The target is a bacterial stress protein.

Target sequence: MVEHLVILKFKPGTTSEQLETFLESAWGLRDKIEGIVDLSAGANYTERSQGFTHGVCVRFTDKAALDHYLPHPAHVEVVENCIKPIVDDIIVIDYEF

Starting nanobody, numbered sequentially like the target: QVQLVESGGGLVQPGGSLRLSCAASGSVSNIHRMGWYRQAPGEQRESVASMSYYGETKYADSVKGRFTISRDNAKNTVALQMNSLKPEDTAVYYCHARLLIYDSLDDYWGQGTQVTVSS

The two are predicted to dock like this:
């Protein structure tokens, strides 16, 4: 299996509505893309994140499923409409288990 | 992939001016933010100024009011006008581009150009 971990920092002035839309759209990917074993997304509730406020975790069957996910039109739509306008920084880690 | 080439560095006296330029080539449509970092000998590389594709600017406190970043999207260039230069501004200046590729931000760097402020 592959774990795809994404943590995000957003621009000053990002609204609650924009963040809710981002989270809802990220959760919606579970039903739109084959090869996802599980997905979660949420707001950070701790103070150890160096200003990163949100996380997305996507579990895939294998590396090929992750490779299919990245360019998938549904994922690209979330990135372009919900992330790109408000994002300040992203850190990504991918690992096999 | 993006390739970044800097120009415009050199030696100037305190109070002088320089203009740095950086030309980007390759996958330039994915550039989310461009800017400049600098590194003095024995120090960590620090952000100087940056501009998003949408025109949002960020400046280090030490350069506010003296440095101005600009971007020509048609030519895929970013420039840094450096006025009222101080000896403390002496460093290698690196062009930086941050690309949004799917859900990943990837950093690309130029080779650097030396700026020396000395009498």
């Amino acid at each position: 299996m592959v774990e795809h971990l994404v943590i995000l920092k957003f621009k000053p002035g990002t609204t609650s509505e924009q963040l809710e839309t981002f989270l809802e759209s990220a959760w919606g990917l579970r039903d739109k893309i084959e090869g996802i074993v599980d997905l979660s997304a949420g707001a950070n509730y701790t103070e150890r994140s160096q200003g990163f406020t949100h996380g997305v975790c996507v579990r895939f069957t294998d590396k090929a499923a992750l490779d299919h996910y990245l360019p998938h039109p549904a994922h690209v739509e979330v990135v372009e409409n919900c992330i790109k306008p408000i994002v300040d920084d992203i850190i990504v880690i991918d690992y096999e288990f | 992939q993006v390739q970044l080439v800097e120009s415009g560095g050199g030696l100037v006296q305190p109070g002088g001016s320089l203009r740095l330029s950086c030309a980007a080539s390759g996958s330039v449509s994915n550039i989310h933010r461009m800017g400049w970092y600098r590194q003095a000998p024995g120090e960590q590389r620090e952000s100087v100024a940056s501009m998003s594709y949408y025109g949002e600017t960020k400046y280090a406190d030490s350069v506010k009011g003296r440095f101005t970043i600009s971007r020509d999207n048609a030519k895929n260039t970013v420039a840094l006008q450096m006025n009222s230069l101080k000896p403390e501004d002496t460093a290698v200046y690196y062009c930086h581009a941050r690309l949004l590729i799917y859900d990943s931000l990837d950093d690309y760097w130029g080779q650097g150009t030396q700026v020396t402020v000395s009498s």

All structures and outcomes here are computed predictions, and real binding may differ.

Problem: How is predicted binding affected by Y53F/Y54W/S104F/D106E?

Solution: Very positively, and this variant becomes the parent. In the binder's CDR2, Phe53 rests on target Pro85, where tyrosine had no steady partner. Tyr54 only grazed target Lys11 and Lys84, whereas Trp54 lies against Lys11, Pro12 and Asp88. In CDR3, Ser104 only brushed target Val92, but Phe104 covers it and Leu70. Position 106 stays free.

Binder Ser29 and His32 gain hydrogen bonds, while Lys58 and Arg98 lose their salt bridges. Added nonpolar packing plausibly outweighs that loss, though no single swap can be credited.

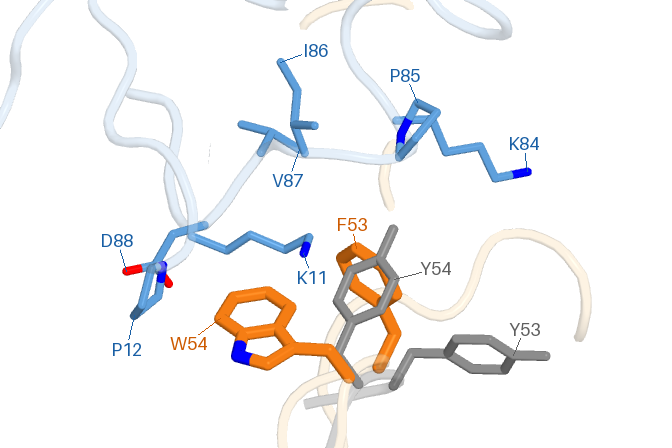
Y54W/Y53F near target Lys11, Pro12, Pro85 and Asp88, with the old binder laid onto the new pose, old side chains gray, new ones orange and target residues blue. These views use one predicted model apiece and draw its polar contacts as dashes; the discussion ignores those that don't recur across predictions.

Problem: Would you expect F53Y/W54K to loosen this binder's hold on the target?

Solution: No, it is predicted to tighten it, and this is the new parent. Binder position 53 shifts from target Pro85 to Lys84, and Lys54 merely grazes Pro85, giving up tryptophan's packing. Binder Ser29 and His32 lose their hydrogen bonds, and His32 moves from target Val87 to Lys84. However, binder Glu56 and Arg98 form salt bridges with target Lys11 and Asp89, respectively, which may explain the gain.

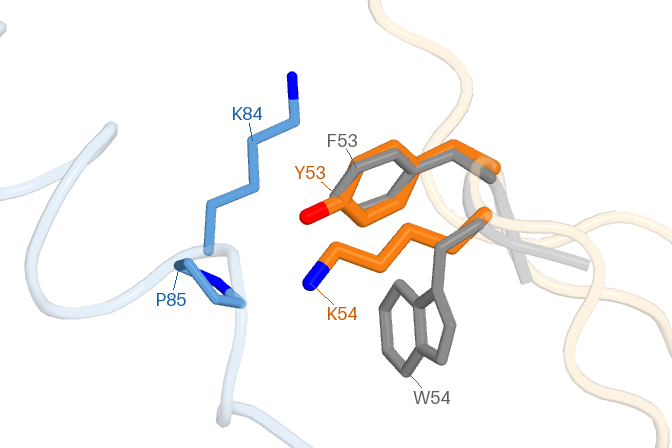
W54K/F53Y beside target Lys84 and Pro85.

Problem: Is Y102F/L105Y harmful or helpful?

Solution: Very harmful, the prediction suggests, so the parent stays. In the parent's CDR3, Tyr102 rests on target Leu70 and Pro71, and Leu105 on the strand residues Asp89 and Ile90. The variant cannot be placed reliably, so its contacts are unknown. Either the lost hydroxyl at 102 or the bulkier ring at 105 could be responsible.

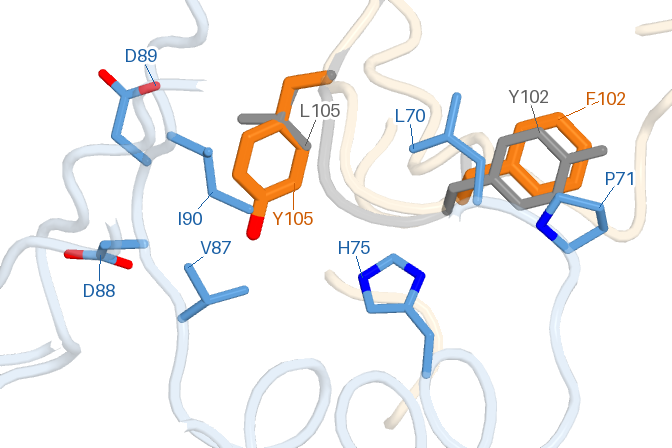
Y102F/L105Y on the parent's pose, near target Leu70, Pro71, Asp89 and Ile90.

Problem: What does Y53N/E56R/K58N/E106D do to predicted binding?

Solution: It weakens it greatly, and no dependable pose emerges. The parent's Tyr53 leans on target Lys84, while its Glu56 and Lys58 pair with target Lys11 and Asp88. Position 106 has no steady partner. Removing a ring, reversing one charge and neutralizing another probably undoes CDR2's fit.

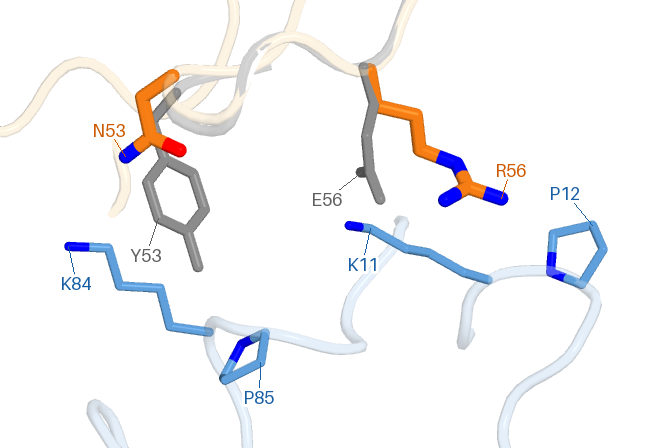
E56R/Y53N on the parent's pose, near target Lys11 and Lys84.

Problem: Should Y53K/K58W loosen the binder's hold?

Solution: Yes, the modelled hold loosens sharply, leaving the binder's position uncertain. Binder Lys53 would bring a positive charge to target Lys84, where tyrosine packed, and Trp58 cannot keep the salt bridge to target Asp88. Both look electrostatically unfavorable.

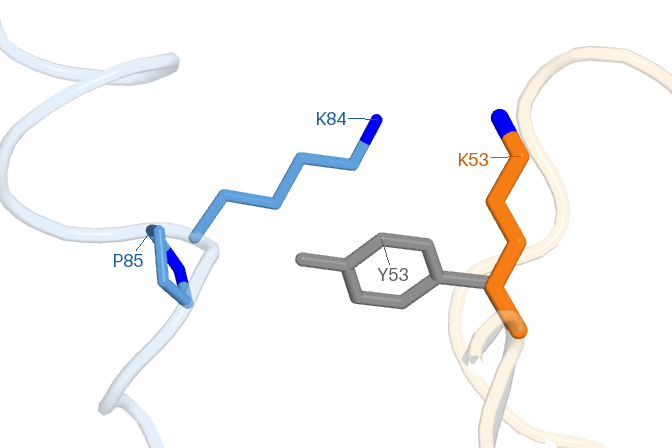
Y53K on the parent's pose, beside target Lys84 and Pro85.

Problem: Does N30S/K54Y/F104S/E106D harm or help?

Solution: It harms predicted binding considerably. Binder Tyr54 settles on target Lys84 and Pro85, improving on lysine's light touch, but neighboring Tyr53 loses Lys84. Binder Ser104 gives up phenylalanine's contact with target Val92, and positions 30 and 106 remain unengaged. Uncovering a hydrophobic strand residue is a plausible cost.

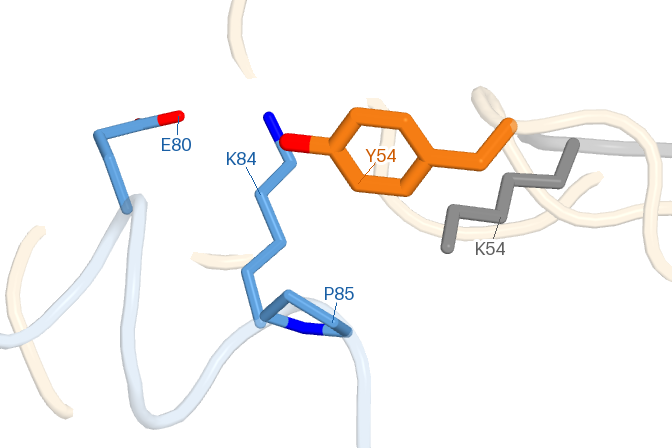
K54Y with target Glu80, Lys84 and Pro85.

Problem: How does predicted binding respond to R98Q/Y102N?

Solution: Very negatively, with no trustworthy pose. Glutamine lacks the charge that paired binder Arg98 with target Asp89, and asparagine lacks the broad face that binder Tyr102 laid on target Leu70 and Pro71. Either loss could unseat CDR3.

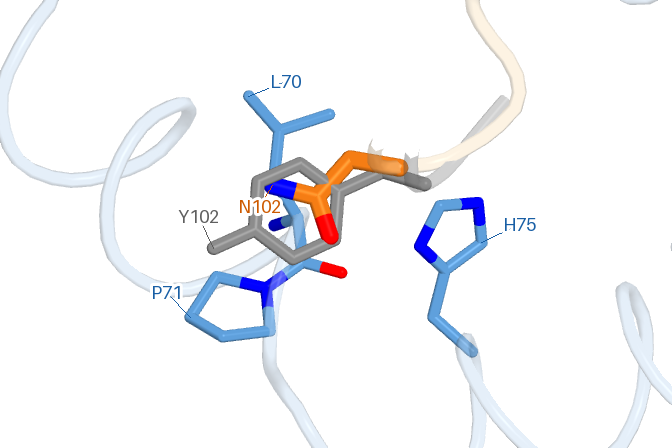
Y102N on the parent's pose, near target Leu70, Pro71 and His75.

Problem: Would you expect L100I/D103W to weaken the hold?

Solution: Yes, it is computed to weaken greatly, and the arrangement becomes uncertain. In the parent, Leu100 touches target Lys84, while Asp103 hydrogen-bonds to target His4 and sits against His75. Tryptophan may be too large for that polar spot, though isoleucine's different branching at 100 could also matter.

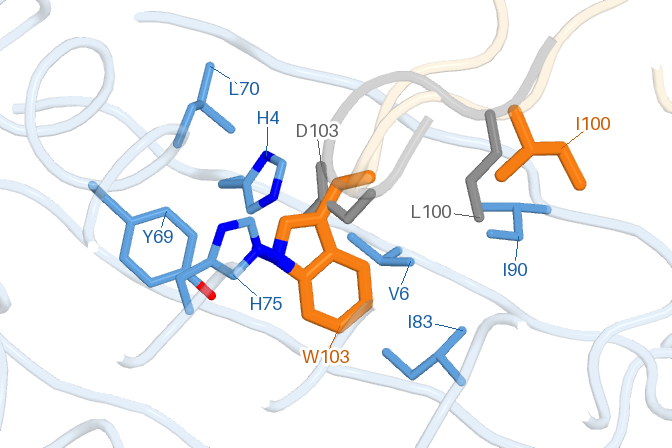
D103W/L100I among target His4, His75, Ile83 and Ile90.

Problem: Is H32V/Y53F/D103A/L105Y a hindrance or a help?

Solution: A serious hindrance, by prediction, and no reliable pose results. The swaps alter binder His32 and Tyr53, both against target Lys84, and enlarge Leu105 over target Asp89 and Ile90. Binder Ala103 also has no side-chain group to hydrogen-bond with target His4. The damage cannot be assigned to one swap.

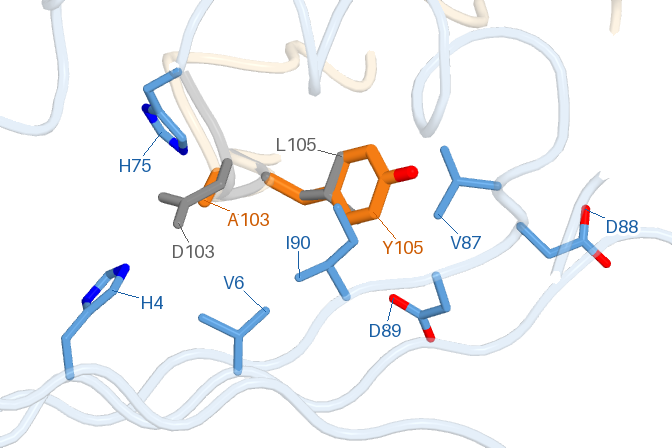
D103A/L105Y on the parent's pose, near target His4, His75, Asp89 and Ile90.

Problem: How is modelled binding affected by E56Q/D103N?

Solution: Very negatively, although the contacts hardly change. Binder Gln56 still reaches target Lys11, through a hydrogen bond in place of a salt bridge. Binder Asn103 keeps aspartate's contacts with target His4 and His75. Each swap preserves shape while removing a negative charge, which suggests that charge matters at one or both sites.

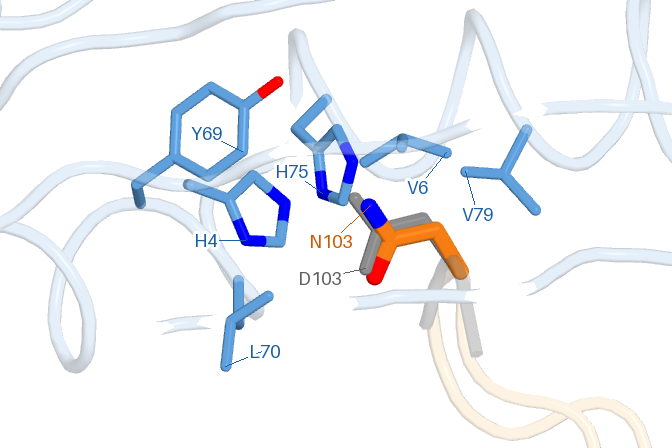
D103N with target His4 and His75.

Problem: Is L100F/Y102L likely to loosen the grip?

Solution: Yes, the predicted grip is far looser, with no settled pose. The binder gains a ring at 100, where leucine met target Lys84, and loses one at 102, over target Leu70 and Pro71. Both new residues are hydrophobic, so shape or tyrosine's hydroxyl may matter beyond oiliness alone.

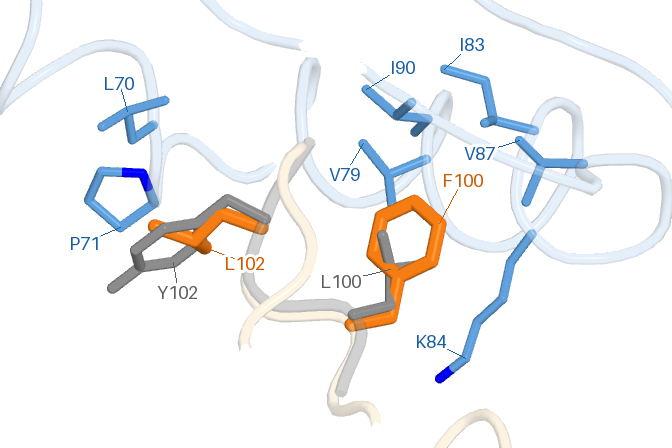
L100F/Y102L near target Leu70, Pro71, Val79 and Lys84.

Problem: Is Y53S/L105G harmful or helpful?

Solution: Apparently very harmful to predicted binding, and the binder cannot be positioned with confidence. Serine at binder 53 offers little surface to target Lys84, and glycine at 105 leaves no side chain for target Asp89 and Ile90. Glycine may also make CDR3 floppier.

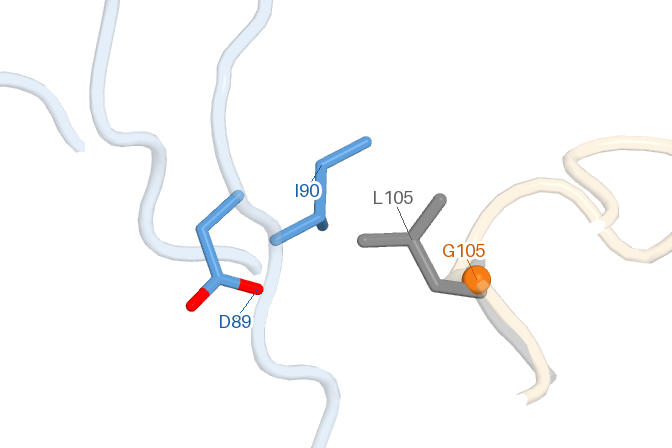
L105G on the parent's pose, beside target Asp89 and Ile90.

Problem: What effect does Y102W/D103N have on predicted binding?

Solution: A strongly negative one, without a credible pose. Binder position 102 stays aromatic but grows, perhaps too much for target Leu70 and Pro71. Binder position 103 again loses its charge beside target His4 and His75. Both variants carrying Asn103 fare poorly, but neither tests it alone.

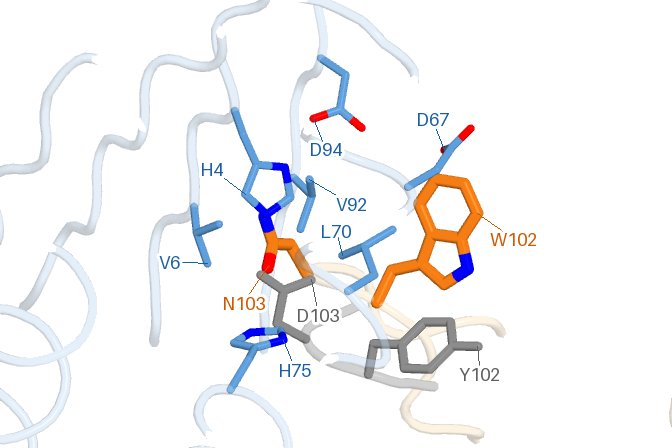
D103N/Y102W on the parent's pose, near target His4, Leu70 and His75.

Problem: Would you expect E56D/L100Q to slacken the hold?

Solution: Yes, markedly so in the prediction. Binder Asp56 keeps its charge but is shorter than glutamate, and the salt bridge to target Lys11 fades to a glancing contact. Binder Gln100 still meets target Lys84, but brings a polar amide into largely hydrophobic surroundings. Reach at 56 and nonpolar character at 100 may both count.

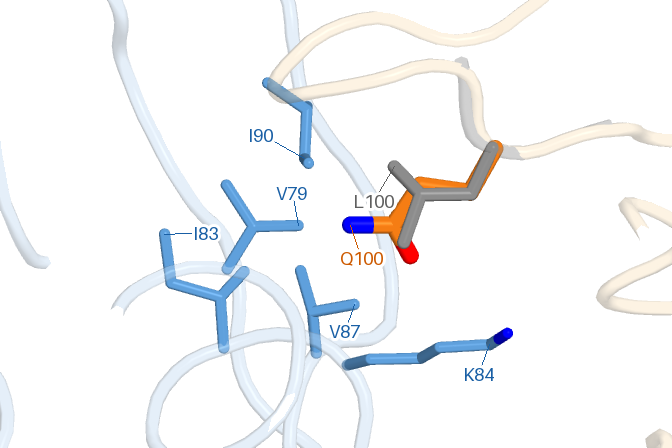
L100Q among target Val79, Ile83, Lys84, Val87 and Ile90.

Problem: Does N30S/H32N/K54Y/F104S hurt or help?

Solution: It hurts computed binding badly. Binder Tyr54 gains packing on target Pro85, but Asn32 only skims target Lys84, where histidine packed, and Ser104 scarcely reaches target Val92. Position 30 stays free, and binder Glu56 loses its salt bridge to target Lys11. Tyr54 and Ser104 again appear together in a poor variant, so their effects cannot be separated.

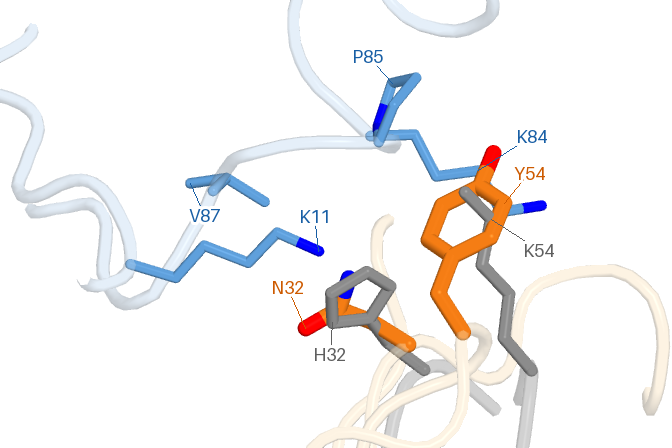
K54Y/H32N near target Lys11, Lys84, Pro85 and Val87.

Problem: How is predicted binding affected by K54D/K58R?

Solution: Positively, and this variant becomes the parent. Binder Arg58 keeps the salt bridge to target Asp88, and position 54 trades a faint contact with target Pro85 for one with Lys11. Binder His32 stops packing on target Lys84, and Arg33 comes near the like-charged Lys11. These contacts do not explain the gain well. Aspartate may suit the nearby target lysines, or arginine's broad charged tip may pair better with Asp88.

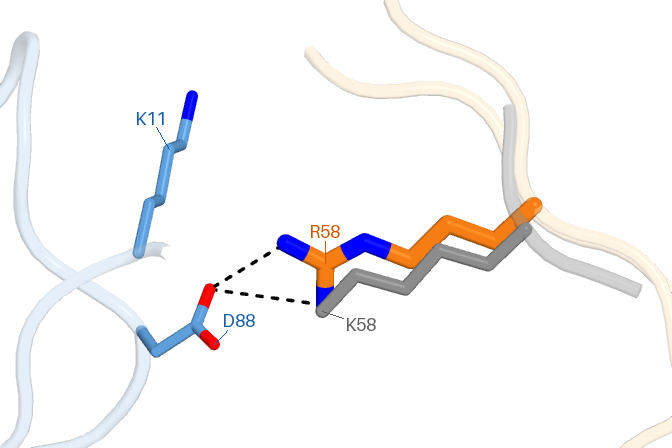
K58R with target Lys11 and Asp88.

Problem: Would you expect E56R/R58K/L100F/L105I to loosen the hold?

Solution: Yes, the modelled hold is much looser, despite added contacts. Binder Phe100 extends leucine's packing on target Val79 and Lys84 to Ile83, Val87 and Ile90. Binder Ile105 and Lys58 keep their predecessors' partners, Arg33 pairs with target Asp88, and Phe104 reaches target His4 and Leu70. However, binder Arg56 forfeits the salt bridge to target Lys11. That charge reversal is a likely cost, since every variant replacing Glu56 fares poorly.

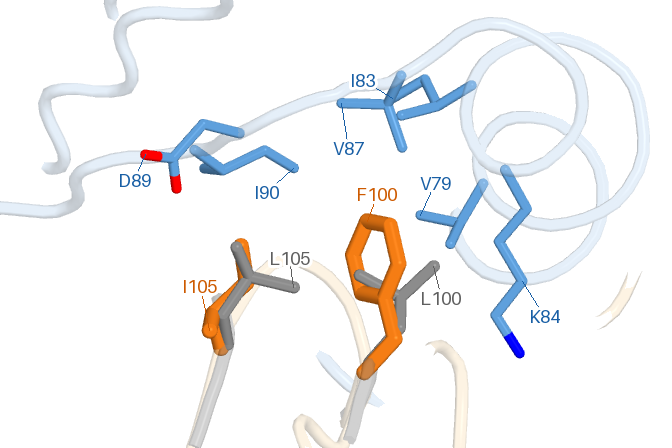
L100F/L105I among target Val79, Ile83, Lys84, Val87, Asp89 and Ile90.

Problem: Is L100Y/Y102L harmful or helpful?

Solution: Very harmful, as predicted, with the binder's placement in doubt. The parent has Leu100 on target Val79 and Lys84, and Tyr102 on target Leu70 and Pro71. Exchanging them preserves composition, so each patch seems to need a particular shape in a particular place.

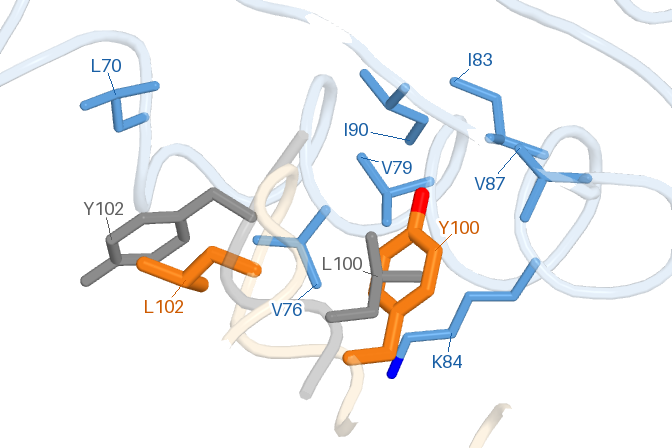
L100Y/Y102L near target Leu70, Val79 and Lys84.

The best design overall is the K54D/K58R variant, which differs from the start by Y54D/K58R/S104F/D106E. It has a confidently modelled interface and is predicted to bind far better than the starting nanobody.

Final sequence: QVQLVESGGGLVQPGGSLRLSCAASGSVSNIHRMGWYRQAPGEQRESVASMSYDGETRYADSVKGRFTISRDNAKNTVALQMNSLKPEDTAVYYCHARLLIYDFLEDYWGQGTQVTVSS

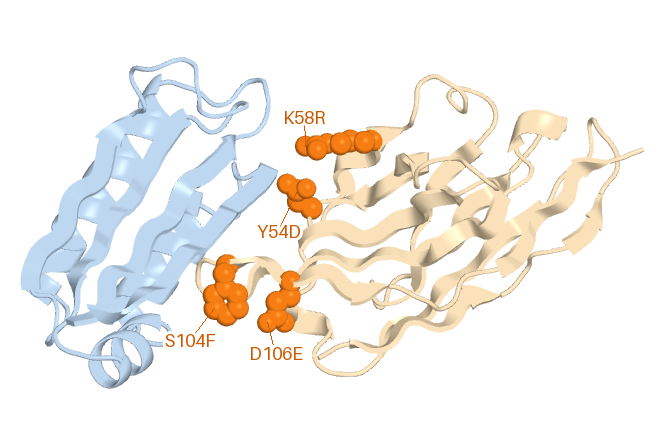
The final complex, with the target pale blue, the binder pale orange and side chains that differ from the start as orange spheres.

For this target, the predictions favor matched charges alongside well-fitted hydrophobic side chains. The charges are binder Glu56 against target Lys11, and binder Arg58 and Arg98 against target Asp88 and Asp89. Binder Asp103 supplies a small acidic group for target His4 and His75.

For packing, they favor binder Leu100 on target Val79 and Lys84, Tyr102 on Leu70 and Pro71, Phe104 on Val92, and Leu105 on Asp89 and Ile90. Binder Tyr53 rests on target Lys84, while His32 hydrogen-bonds to that residue's backbone. Binder position 54 accepts varied side chains, with aspartate in the best design, and position 106 makes no steady contact.

The predictions argue against neutralizing, shortening or reversing Glu56, removing the charge at 58, 98 or 103, shrinking 53 or 104, and reshaping 100, 102 or 105. Because the swaps always come in groups, these are tendencies rather than isolated effects. Extra contacts alone do not ensure better predicted binding, especially when a charge pair is lost.